The starting design was a 121-residue nanobody that lay with all three CDR loops against the N-terminal MTTase domain of RimO, the ribosomal protein uS12 methylthiotransferase of Trichormus variabilis. All structures and binding outcomes described here were computed rather than measured.

Target: PTIAISHLGCEKNRIDTEHMLGLLVKAGYGVDTNEELADYVIVNTCSFIESAREESVKTLVELAEANKKIVITGCMAQHFQTQLLEELPEAVAVVGTGDYHKIVNVIERAEQ

Starting design: QVQLVESGGGLVQAGGSLRLSCAASGFISDISLTHWYRQAPGKEREWVAAILSRSGETHYADSVKGRFTISRDNAKNTVYLQMNSLKPEDTAVYYCNVKDFGYGYKGKSYWGQGTQVTVSS

Residues are numbered sequentially along each chain, without an antibody numbering scheme. CDR1 and CDR2 rested mainly on the target helix running from R14 to K26. CDR3 covered the target's V31 to E35 and reached the strand holding I5 and S6.

The first replacement, G104R in CDR3, was predicted to enhance affinity. Glycine had only grazed the target, whereas arginine lay against target L8 and formed a salt bridge with target E55. These gains apparently outweighed a lost hydrogen bond from binder Y105 to target E35. This variant became the working design.

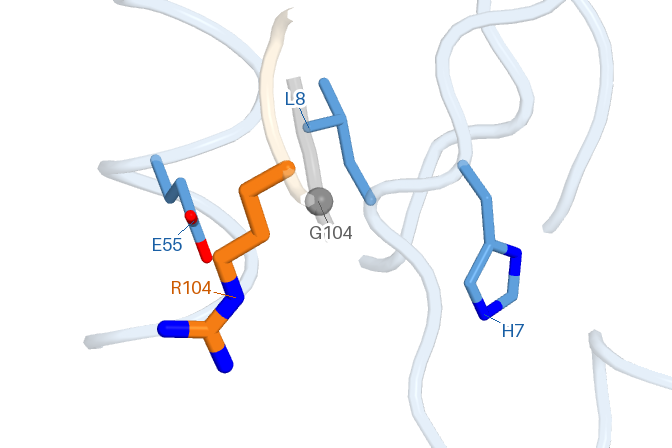
G104R beside target H7, L8 and E55, with the old side chain in gray, the new in orange and target residues in blue. Throughout, dashed lines are the polar contacts of just the one model drawn; a bond that most other predictions lack is treated as absent in the text.

The K106N variant paralleled the working design in predicted binding. Lysine had rested against target E35, and asparagine instead hydrogen-bonded to that residue's backbone, seemingly an even trade. It was not adopted.

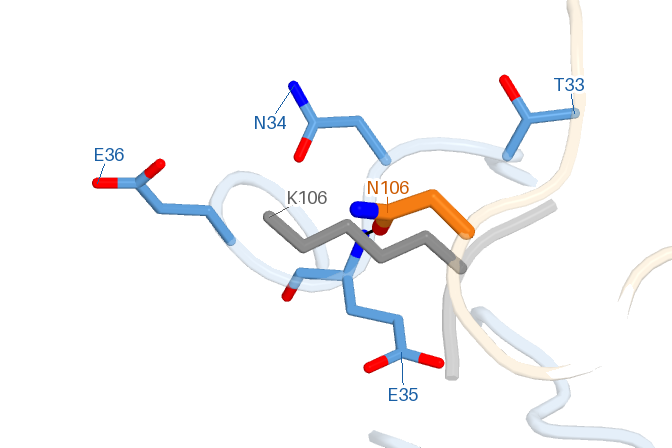
K106N near target T33, N34, E35 and E36.

Evaluating I31F together with K106N gave poorer predicted binding. In CDR1, phenylalanine kept isoleucine's contacts with target H7, R14 and E18 and added T17 and L21, while N106 again bonded to the target backbone. Since K106N alone had been neutral, the ring was the likelier cause, although its contacts did not show why. The pair was dropped.

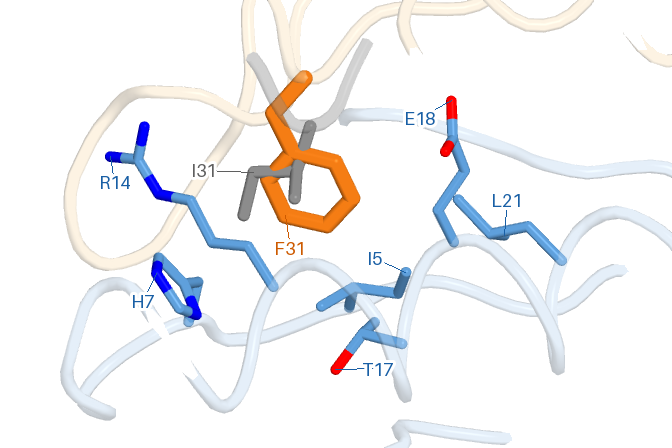
I31F among target H7, R14, T17, E18 and L21.

With Y105Q, the binder was expected to grip about as well as before. Tyrosine had touched target T59 and made a backbone hydrogen bond to target S6, while glutamine held no lasting contact. The tyrosine evidently contributed little, but the working design stayed unchanged.

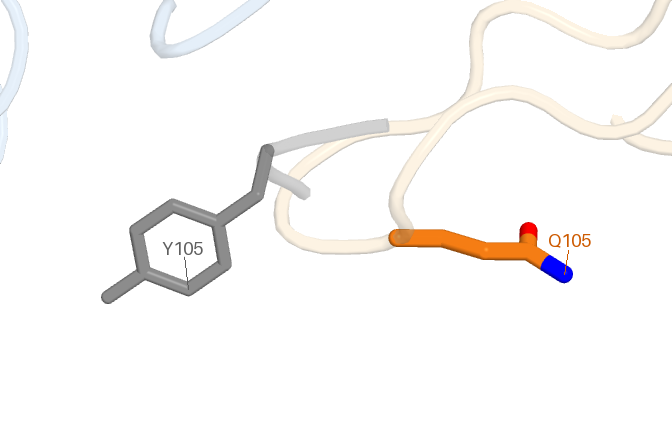
Y105Q, with the old binder laid onto the new pose and no target residue near enough to draw.

For F101M, the computed verdict was a loss. Methionine kept the ring's contacts with target I5, L21, V31 and T33, exchanging D32 for A4. A flexible chain may have filled this partly hydrophobic patch less well than a flat ring, and phenylalanine was retained.

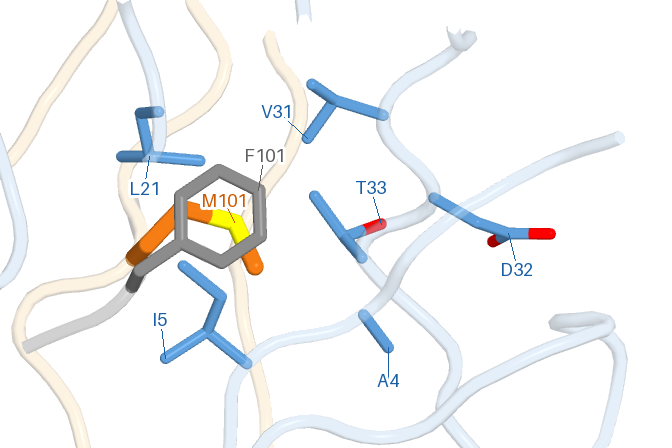
F101M against target I5, L21, V31, D32 and T33.

With R54L, Y105R and K106N in place, predicted binding was stronger than for the working design. In CDR2, leucine preserved the contacts with target I15 and E18 while removing a positive charge close to target R14. Binder R105 formed salt bridges with target E35 and E62, and N106 hydrogen-bonded to target E35. Better charge matching at both sites was a plausible reason, though the credit could not be divided. All three were carried forward.

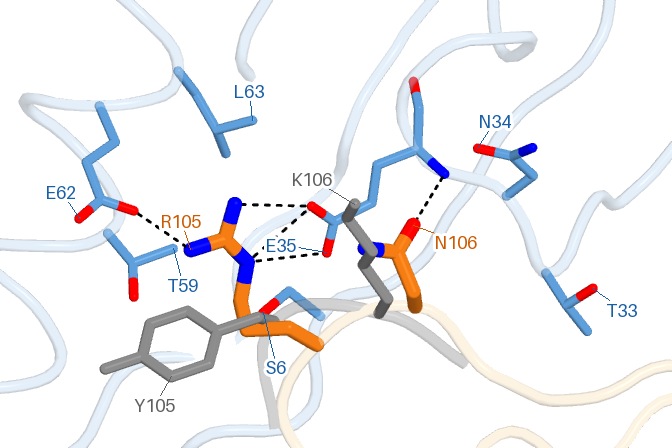
Y105R and K106N near target T33, E35, T59 and E62.

The L52K replacement sharply reduced predicted affinity. Like leucine, lysine lay against target E18 and G22, and it added a salt bridge and a hydrogen bond to E18. These probably failed to repay the cost of stripping water from a charge pressed against the helix. Leucine stayed.

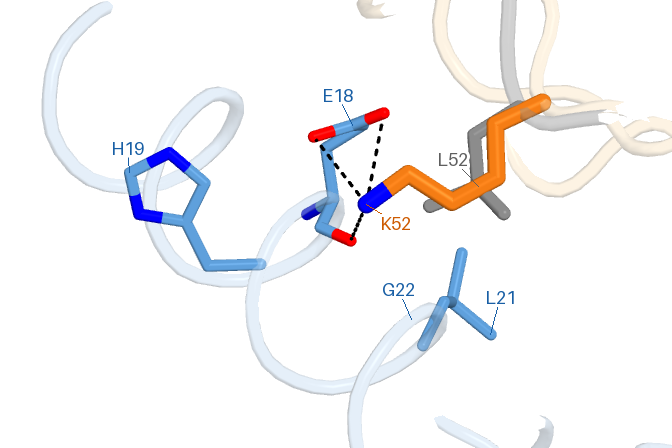
L52K beside target E18, H19, L21 and G22.

The variant combining L52F, S55P and N106L fell far below the working design in modelled binding. It could not be placed reliably on the target, so its contacts were unknown. Proline lacks the amide hydrogen and hydroxyl that serine could offer target E18, leucine cannot make asparagine's side-chain bond to target E35, and phenylalanine might have crowded the helix. Any could have contributed, and none was kept.

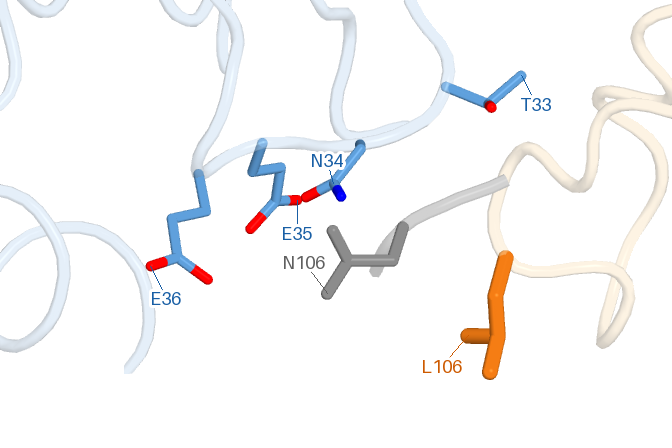
N106L near target T33 to E36, with the variant laid onto the earlier design's pose.

Assessing L54I, F101L and R104D together gave weaker predicted binding. Binder I54 touched target R14 instead of I15, and L101 lost target D32 and T33. Aspartate at 104 replaced the salt bridge to target E55 with two neighboring negative charges. That repulsion was an obvious suspect, though untested alone, and the variant was set aside.

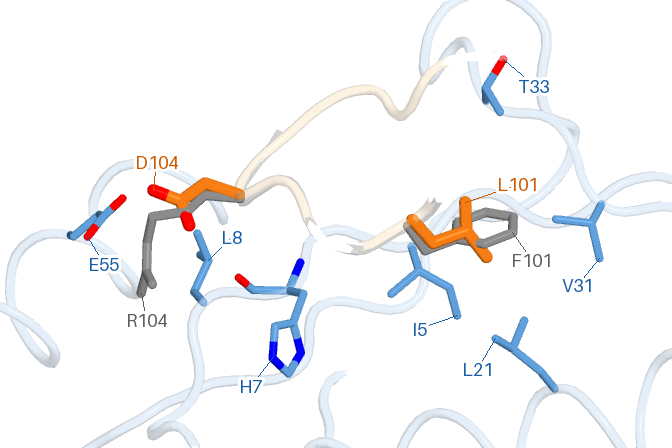
R104D and F101L with target L8, L21, V31, T33 and E55.

With S53T, K99L and D100Q, the binder was predicted to grip far worse. Each new residue matched its predecessor's contacts: T53 with target E18, L99 with target V31 and T33, and Q100 only faintly with T33. Elsewhere, binder L54 lost target I15 and S55 lost a hydrogen bond to target E18. The contacts did not identify a cause, and all three were discarded.

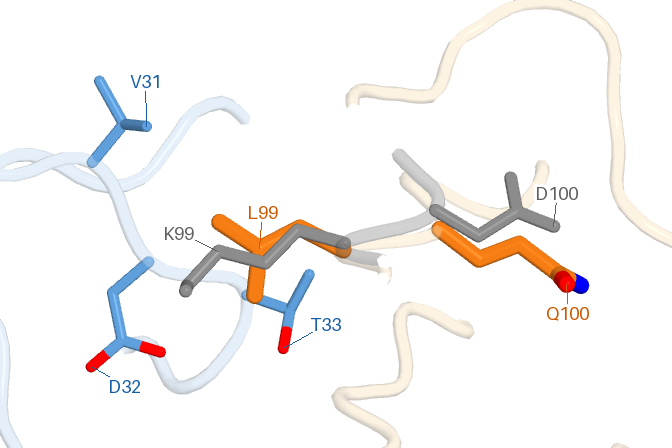
K99L and D100Q near target V31, D32 and T33.

For D100E alone, the computed verdict was a large loss. Both acids merely brushed target T33, so direct contact did not explain it. However, binder L54, F101 and R104 each lost an interaction, hinting that the shorter aspartate helped hold CDR3 in shape. Aspartate was retained.

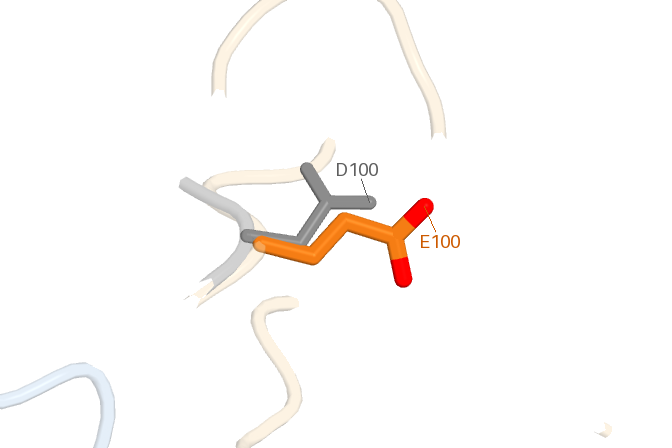
D100E, with no target residue close enough to draw.

With I31R and R105Q in place, expected binding was much weaker, and no dependable pose emerged. The first put a positive charge where isoleucine had touched target H7, R14 and T17, risking repulsion from R14. The second removed the charge that had paired with target E35 and E62. Their effects could not be separated, and neither was adopted.

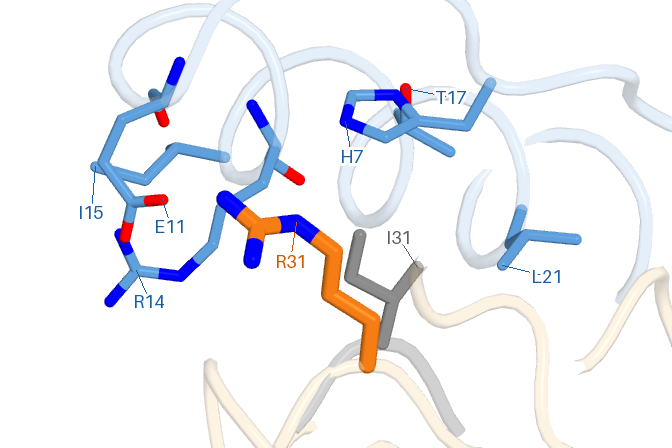
I31R near target H7, R14 and T17, with the variant laid onto the earlier design's pose.

The K99Q and F101Y replacements together enhanced predicted affinity. Glutamine kept lysine's contacts with target V31 and T33 and added a hydrogen bond to the V31 backbone. Tyrosine left target V31 but still covered L21, D32 and T33, and bonded to the D32 backbone. Binder R105 also gained a hydrogen bond to target T59. The pair probably helped by satisfying exposed backbone groups while preserving a ring, and both entered the working design.

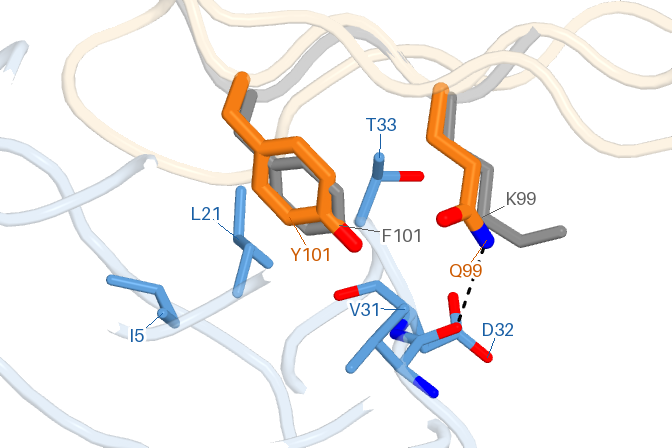
F101Y and K99Q against target L21, V31, D32 and T33.

The variant carrying R104V, R105G and K108S greatly underperformed the working design in predicted binding. The salt bridges to target E35, E55 and E62 vanished, and binder positions 104 and 105 met target E11 and K12 instead. Position 108 hardly touched the target either way. Losing both arginines probably displaced the loop, and the variant was rejected.

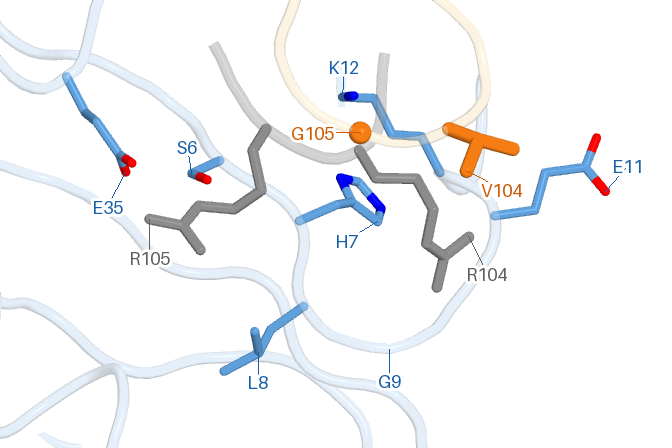
R105G and R104V near target L8, E11, K12 and E35.

Evaluating R104G, R105G and N106G gave far poorer modelled binding. Binder G105 made a backbone hydrogen bond to target H7, but the three salt bridges and the bond to the target E35 backbone were gone. Consecutive glycines probably also loosened the loop, and binder Y101 lost its hold on target D32. The working design stood.

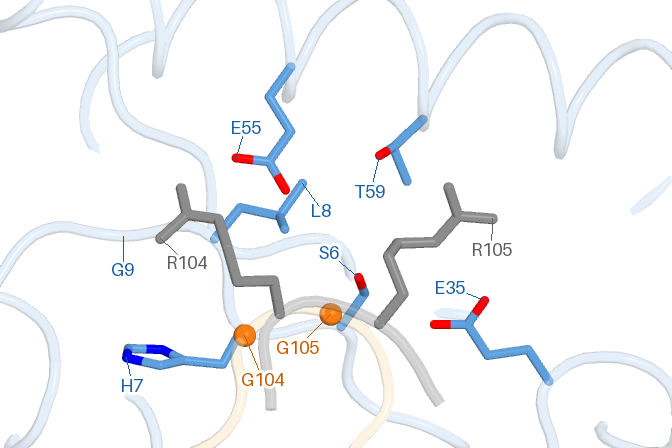
R105G and R104G near target H7, L8, E35, E55 and T59.

With A50E, Q99M and N106R, the binder was expected to grip much worse, and its position on the target was uncertain. Binder A50 had made no persistent contact, while Q99 and N106 had bonded to the backbone of target V31 and E35. Losing those bonds or adding a charge at the base of CDR2 might have been responsible. None was kept.

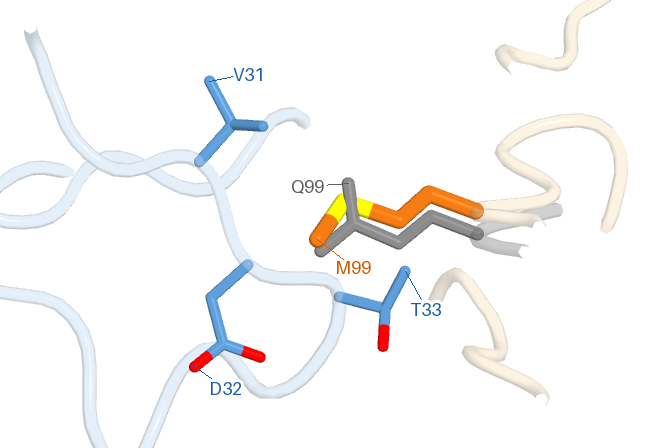
Q99M near target V31, D32 and T33.

The best design overall therefore carried R54L, K99Q, F101Y, G104R, Y105R and K106N. It had a confidently modelled interface and was predicted to bind far better than the starting design.

Final design: QVQLVESGGGLVQAGGSLRLSCAASGFISDISLTHWYRQAPGKEREWVAAILSLSGETHYADSVKGRFTISRDNAKNTVYLQMNSLKPEDTAVYYCNVQDYGYRRNGKSYWGQGTQVTVSS

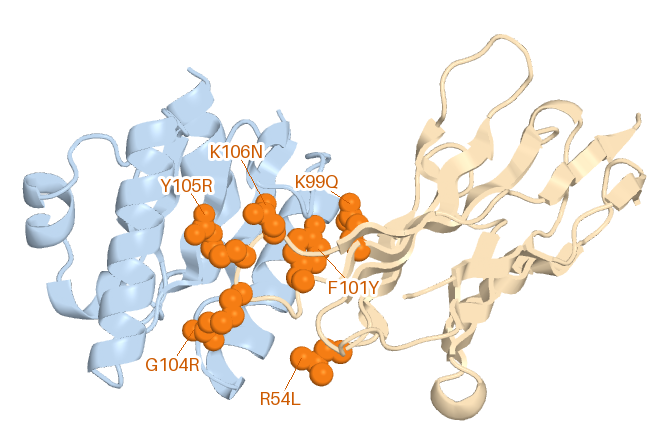
The final complex, with the target in pale blue, the binder in pale orange and the side chains that differ from the start as orange spheres.

The predictions favored a CDR3 with arginines at binder positions 104 and 105, facing the target's acidic E55, E35 and E62, although only R104 was tested alone. They favored an aromatic ring at binder position 101 over target L21 and T33, with Q99, Y101 and N106 hydrogen-bonding to the target backbone at V31, D32 and E35. Along the target's R14 to K26 helix, the preferred binder had aliphatic residues at 31, 52 and 54, with S55 bonded to target E18.

The predictions argued against lysine at binder position 52, methionine at 101, glutamate for the seemingly idle D100, and probably a bulky ring at 31. Every variant that removed either CDR3 arginine also fared worse, though always alongside other replacements. Additional contacts, even a salt bridge, did not by themselves improve predicted binding.